# Designing a nanobody against ribosomal protein L7A

The target sequence, from large subunit ribosomal protein L7A: MHRLKQEPKVIGTKQTIRALDKGIAETLFVAKNAQKQVTLRALELAERQGIDVVFVDTMEELAKACEVEVETATAALIKN

The starting nanobody: EVQLVESGGGLVQPGGSLRLSCAASGYTFRFFPMGWYRQAPGKGREFVAAIEYRVPPNYADSVKGRFTISRDNSKNTVYLQMNSLRAEDTAVYYCAASNTLTMDFSYWGQGTQVTVSS

Backbone model:
């Protein structure tokens, strides 16, 4: 979780899926209370690519870790 | 549309075994919790077992050591292996699925009857 504050990242499902599609994501973060239609594609991409997935209890908790004020369903750390 | 279809119920003697299946359609469920609940006549629906992504399965105390939940992601199917069955296990067994990664179940099957009788 502390890595989200200090390392290059993308925040939000659209940007996270884009990073996964480009193969530049290192670690996927997913909020457990987000709806499946929001998180499913990111989960599938991360599993296919063998990317580590970190689960966070709530979207509010993930938002706090990303230092944003908006509820956040997914985020990803960016390679390099 | 999400559909959950239970099968494998029936009549069995005490000490016997049954294997319940729940086939899911319209839904890729491998990441999302699924579970089994049961309802005996005149009682409320009670938790039996749940399976989540990358955590050990969870069981009601009354079934621990006798029941095993498992999943085959290639078939979108969850199973309940029921061993050492007792009369108090008699119930309609319902498959449940979550719309989040929490155990907040929102999809339910029609149920399958399990009767344990000598």
């Amino acid at each position: 979780m502390h890595r989200l504050k200090q390392e290059p990242k993308v925040i939000g499902t659209k940007q996270t899926i884009r990073a996964l599609d480009k193969g530049i994501a290192e670690t996927l973060f997913v909020a457990k209370n987000a709806q499946k239609q929001v998180t499913l594609r990111a989960l599938e991409l991360a599993e296919r690519q063998g990317i580590d997935v970190v689960f966070v209890d709530t979207m509010e908790e993930l938002a706090k870790a990303c230092e944003v004020e908006v509820e956040t369903a997914t985020a990803a750390l960016i390679k390099n | 549309e999400v559909q959950l279809v239970e099968s494998g119920g029936g009549l069995v003697q005490p000490g016997g075994s049954l294997r319940l299946s729940c086939a899911a359609s319209g839904y890729t469920f491998r990441f999302f919790p699924m579970g089994w609940y049961r309802q005996a006549p005149g009682k409320g629906r009670e938790f039996v077992a749940a399976i989540e992504y990358r955590v050990p399965p969870n069981y009601a105390d009354s079934v621990k050591g006798r029941f095993t939940i498992s999943r085959d992601n290639s078939k979108n199917t969850v199973y309940l292996q029921m061993n050492s069955l007792r009369a108090e296990d008699t119930a309609v067994y319902y498959c449940a699925a979550s719309n989040t990664l929490t155990m907040d179940f929102s999809y339910w099957g029609q149920g399958t009857q399990v009767t344990v009788s000598s």

The site spans a target loop (Lys32 to Gln35), the following helix (Lys36 to Glu47) and neighboring strands that include Phe55. Initially, the nanobody's CDR1 lies against the helix, CDR2 meets Phe55, and CDR3 follows the loop. Numbering is sequential along each chain, not an antibody scheme.

All structures and effects on binding here are computational judgments from structure prediction, not measurements.

## 1. What does Y53R do in CDR2?

Y53R is predicted to be harmful. Binder Tyr53 rests against target Phe55, which arginine hardly reaches, suggesting that a charged side chain is a poor partner for this ring. Binder Tyr107 gains contact with target Lys36, but binder Asn99 loses its hydrogen bond to Gln35. The starting sequence remains the working design.

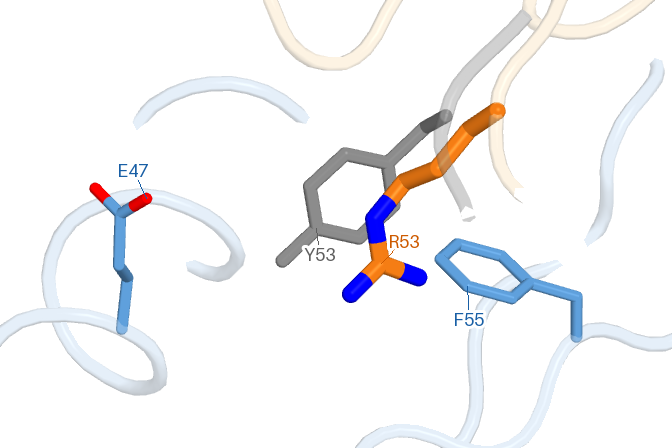
Y53R near target Glu47 and Phe55, with the old side chain gray, the new one orange and target residues blue. Each close-up shows one of several predicted models, with close polar atoms joined by dashes; only those that persist from model to model count as bonds in the text.

## 2. How do N99R and L101F fare in CDR3?

The calculation strongly disfavors N99R with L101F. Binder Asn99 and Leu101 make backbone hydrogen bonds to target Lys36 and Lys32, respectively, and the leucine also touches Phe55. The variant has no reliable pose. Bulkier side chains may disrupt this close approach, though neither mutation can be singled out.

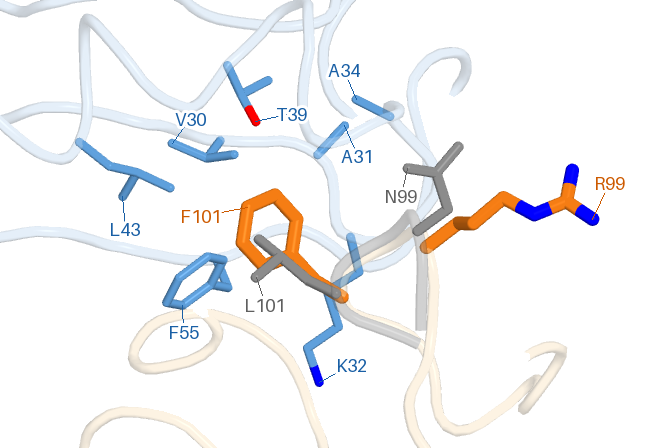
N99R and L101F, with target residues including Lys32, Leu43 and Phe55.

## 3. What about T100D with L101V?

T100D with L101V is predicted to diminish binding sharply. Binder Thr100 normally lies along target Asn33, Ala34 and Gln35. Aspartate adds charge there, while valine shortens the neighboring side chain's reach toward Phe55. Either could matter, but the variant cannot be placed with confidence.

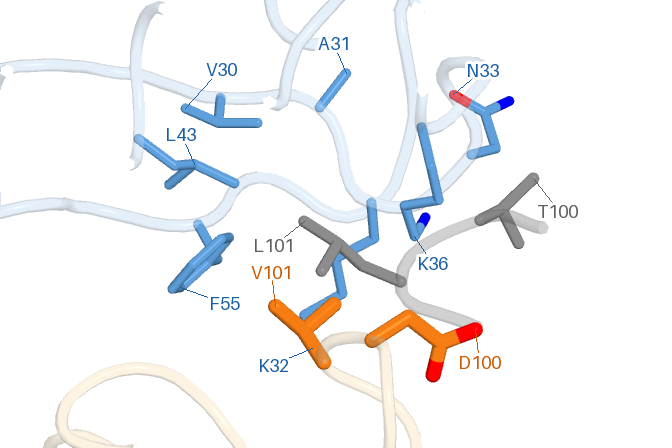
T100D and L101V, with target residues including Lys32, Asn33 and Phe55.

## 4. What happens with F29A in CDR1?

F29A outperforms the starting sequence in silico and becomes the working design. Neither side chain at position 29 touches the target consistently, so direct contacts do not explain the result. Elsewhere, binder Phe32 gains contact with target Leu40, and binder Tyr107 with Lys36. Removing the ring may let CDR1 settle differently.

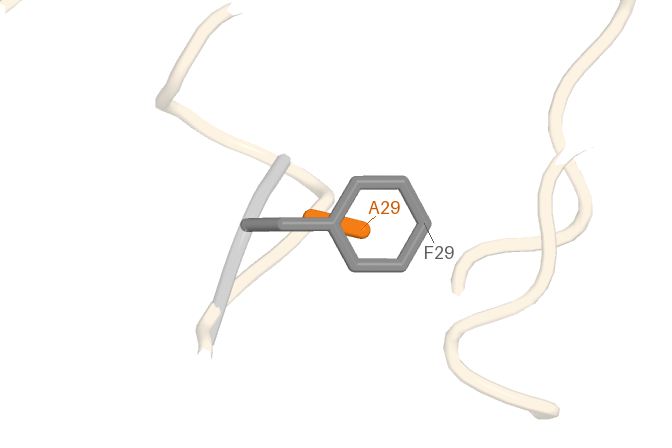
F29A, with no target residue close enough to be drawn.

## 5. How does N99D compare?

N99D is predicted to be highly deleterious. Binder Asn99 sits against target Lys36, bonded backbone to backbone, whereas the aspartate variant finds no dependable pose. The two side chains are similar in size, so the added charge or lost amide donor may be responsible, despite the nearby lysine.

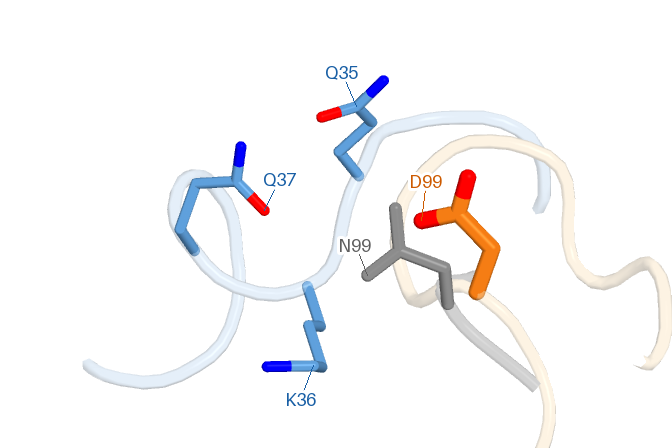
N99D laid onto the earlier design's pose, beside target Gln35, Lys36 and Gln37.

## 6. What do T28D and F32Y do together?

T28D with F32Y is predicted to boost binding, and both are carried forward. Binder Tyr32 keeps phenylalanine's contacts with target Lys36, Leu40 and Leu43, and adds hydrogen bonds to Thr39 and the backbone of Lys36 and Leu40. A hydroxyl that anchors an already nestled ring is a plausible explanation, although the pair prevents assigning credit.

Binder Asp28 touches target Leu40 as threonine did, but brings a like charge near Glu44. Binder Arg30 switches its salt bridge from target Glu47 to Glu44, and binder Arg54 takes up Glu47.

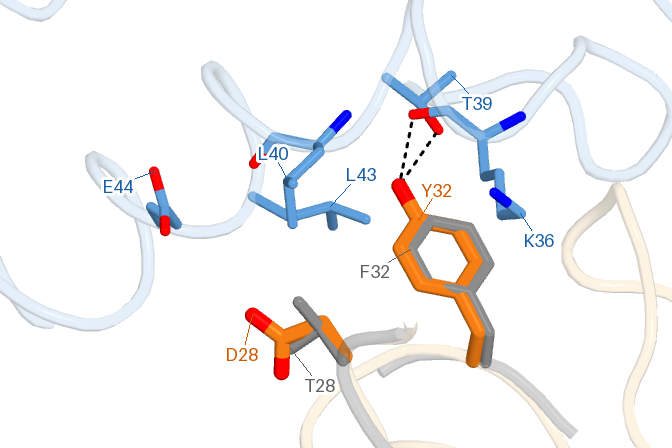
T28D and F32Y beside target Lys36, Thr39, Leu40, Leu43 and Glu44.

## 7. Where do R30Y and Y32H lead?

R30Y with Y32H underperforms badly in silico. Binder Tyr30 touches and hydrogen-bonds to target Glu47, replacing arginine's salt bridge to Glu44. Binder His32 retains only contact with target Lys36. Its smaller ring loses Leu40, Leu43 and tyrosine's hydrogen bonds, so losses at either position could contribute.

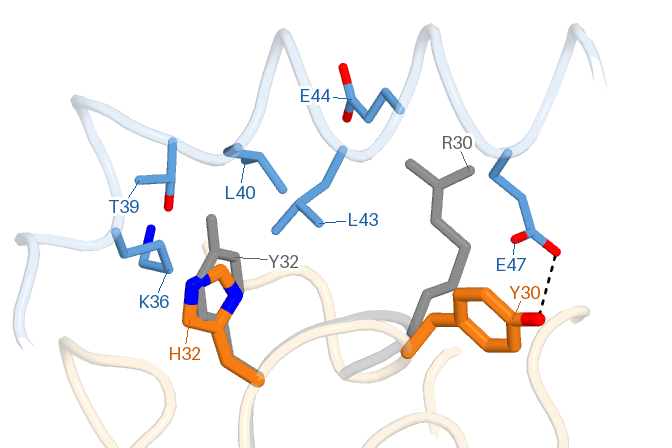
R30Y and Y32H, with target residues including Lys36, Leu40, Glu44 and Glu47.

## 8. What does L101Y do alone?

L101Y is strongly disfavored by the calculation. In the working design, binder Leu101 tucks among target Val30, Lys32, Leu43 and Phe55 while bonding to the Lys32 backbone. With tyrosine, no convincing complex emerges. This largely nonpolar niche probably cannot accommodate a longer, rigid side chain with a polar tip.

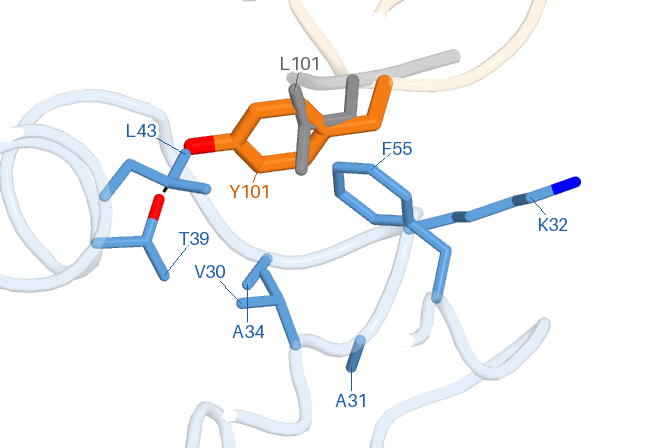
L101Y, with target residues including Val30, Lys32, Leu43 and Phe55.

## 9. How about T100Y with L101I?

T100Y with L101I is predicted to be very harmful, and the pose becomes uncertain. Tyrosine may crowd target Asn33 and Ala34, where binder Thr100 sits. Isoleucine keeps leucine's size but branches closer to the backbone, which could disturb the bond to target Lys32. The two effects cannot be separated.

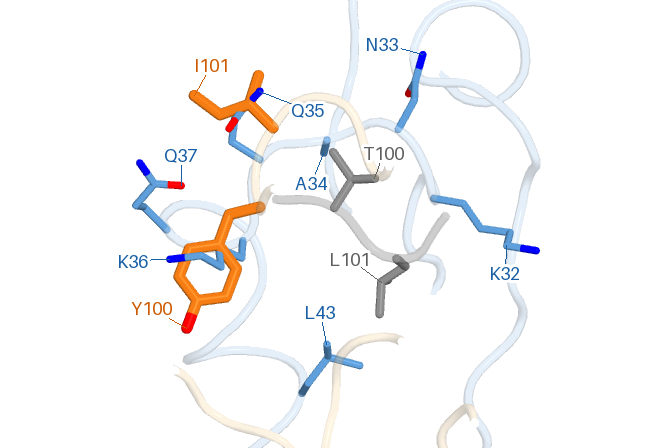
T100Y and L101I laid onto the earlier design's pose, with target residues including Lys32, Asn33 and Ala34.

## 10. What follows from Y53V and N99Y?

Y53V with N99Y is predicted to diminish binding greatly. Binder Tyr53 now contacts target Leu43 and Phe55 and hydrogen-bonds to Glu47, a span valine is unlikely to cover. Tyrosine at binder position 99 adds bulk beside the backbone bond to Lys36. Without a trustworthy pose, both explanations remain tentative.

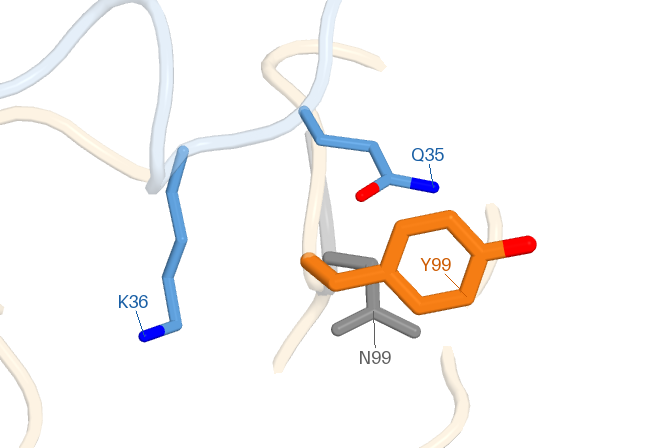
N99Y beside target Gln35 and Lys36.

## 11. How do Y27R and S98K compare?

The calculation heavily disfavors Y27R with S98K. Binder Tyr27 in CDR1 leans on target Lys36, which Ser98 in CDR3 only grazes. Both mutations put positive charge near that lysine, so repulsion may explain why no reliable pose appears.

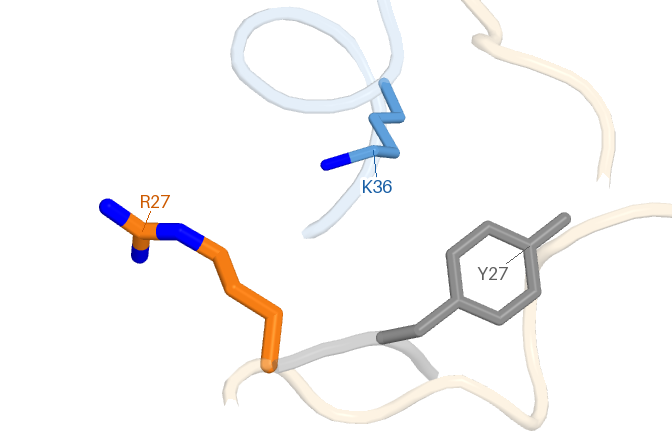
Y27R laid onto the earlier design's pose, beside target Lys36.

## 12. What is the effect of N99Q?

N99Q is predicted to be neutral, and the working design keeps Asn99. Glutamine preserves the backbone hydrogen bond to target Lys36. Set against N99D, this suggests that the position tolerates a little extra length if the side chain remains an uncharged amide.

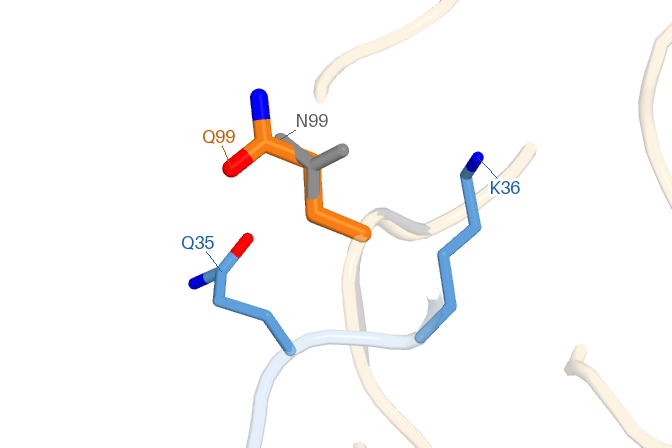
N99Q beside target Gln35 and Lys36.

## 13. What does Y27W do in CDR1?

Y27W underperforms the working design in silico. Although larger, tryptophan only brushes target Lys36, perhaps because it cannot lie along the lysine as tyrosine does. New contacts from binder Asn99 and Thr100 to target Gln35 apparently do not compensate.

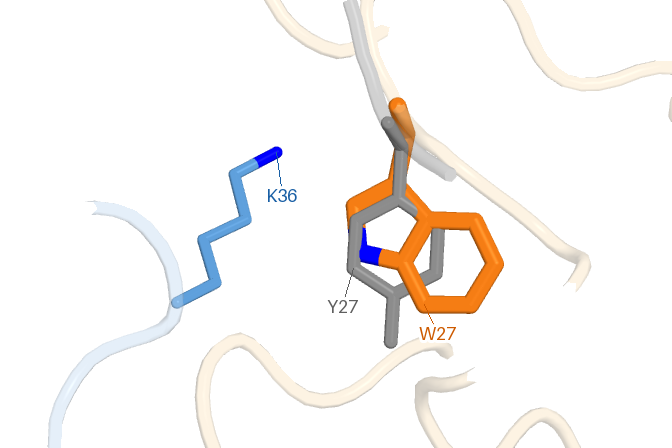
Y27W beside target Lys36.

## 14. How do Y53M and M103P fare?

Y53M with M103P is predicted to be beneficial, and both join the working design. Binder Met53 keeps contact with target Phe55 but gives up Leu43 and Glu47. Binder Arg54 trades its Glu47 salt bridge for contact with Phe55 and a hydrogen bond to the backbone of target Val53. Binder Arg30 loses its bridge to Glu44, and binder Leu101 its contact with Val30.

Neither residue at CDR3 position 103 touches the target steadily. Proline may stiffen that loop, or flexible methionine may let CDR2 engage the target strand.

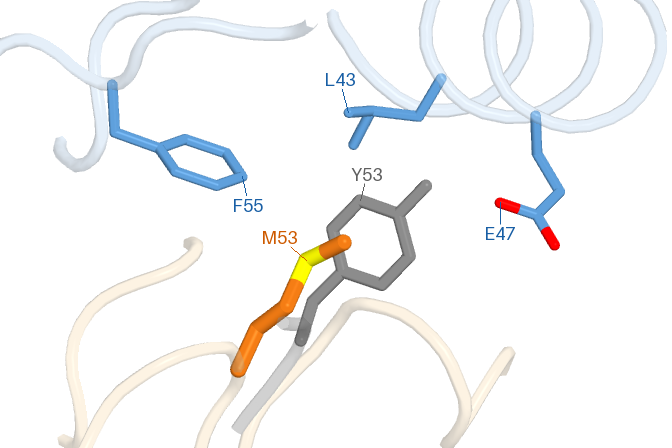
Y53M beside target Leu43, Glu47 and Phe55.

## 15. What happens with Y32Q and R54Y?

Y32Q with R54Y is predicted to be severely deleterious, leaving no credible pose. Glutamine removes the binder ring that fits against target Lys36, Leu40 and Leu43, while tyrosine replaces the arginine bonded to target Val53. Both the helix and strand contacts may suffer.

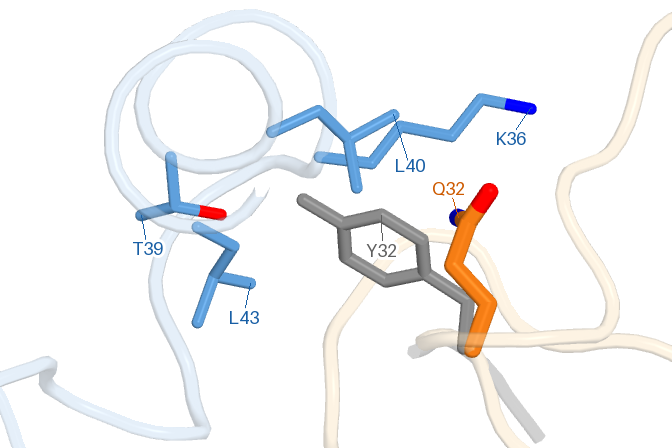
Y32Q beside target Lys36, Thr39, Leu40 and Leu43.

## 16. What about F31L with S98V?

F31L with S98V underperforms by a wide margin in silico. Binder Phe31 covers target Leu40, Leu43, Glu44 and Glu47, a surface leucine may be too small to span. Valine adds branching near target Lys36. The variant's placement is uncertain, and either mutation could be responsible.

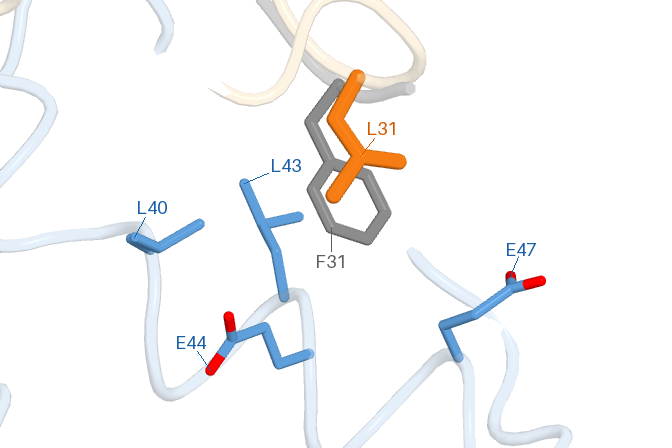
F31L laid onto the earlier design's pose, beside target Leu40, Leu43, Glu44 and Glu47.

## What does this target want?

The best overall is design 14, carrying T28D, F29A, F32Y, Y53M and M103P. It far outperforms the starting nanobody in silico, with a confidently predicted interface.

Its sequence: EVQLVESGGGLVQPGGSLRLSCAASGYDARFYPMGWYRQAPGKGREFVAAIEMRVPPNYADSVKGRFTISRDNSKNTVYLQMNSLRAEDTAVYYCAASNTLTPDFSYWGQGTQVTVSS

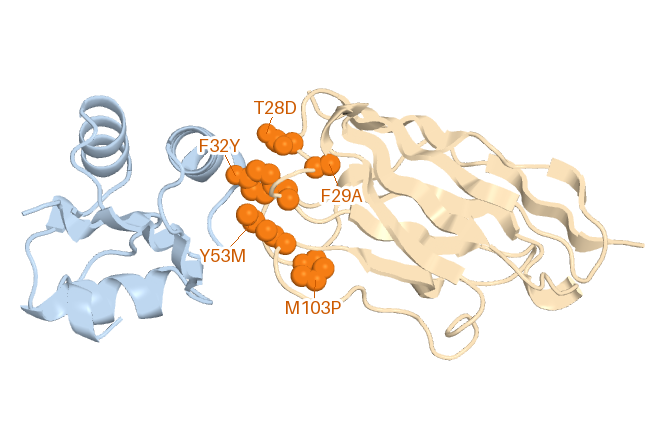
The final complex, with the target pale blue, the binder pale orange and side chains that differ from the start as orange spheres.

Along the target helix, the predictions favor an aromatic CDR1: Tyr27 against Lys36, Phe31 across Leu40 and Leu43, and Tyr32 combining nonpolar contact with hydrogen bonds. Along the target loop, they favor a compact CDR3, with a neutral amide at 99, threonine at 100 and leucine at 101, preserving the backbone bonds to Lys36 and Lys32.

In CDR2, the favored arrangement has Met53 and Arg54 against target Phe55, and Glu52 in a salt bridge with target Lys32. Away from direct contact, alanine is preferred to phenylalanine at binder position 29, while Asp28 and Pro103 are supported only as members of pairs.

The clearest binder substitutions to avoid are tryptophan at 27, arginine at 53, aspartate at 99 and tyrosine at 101. Less directly, the paired mutations argue against adding positive charge near target Lys36 or shrinking the binder's aromatic side chains at 31 and 32.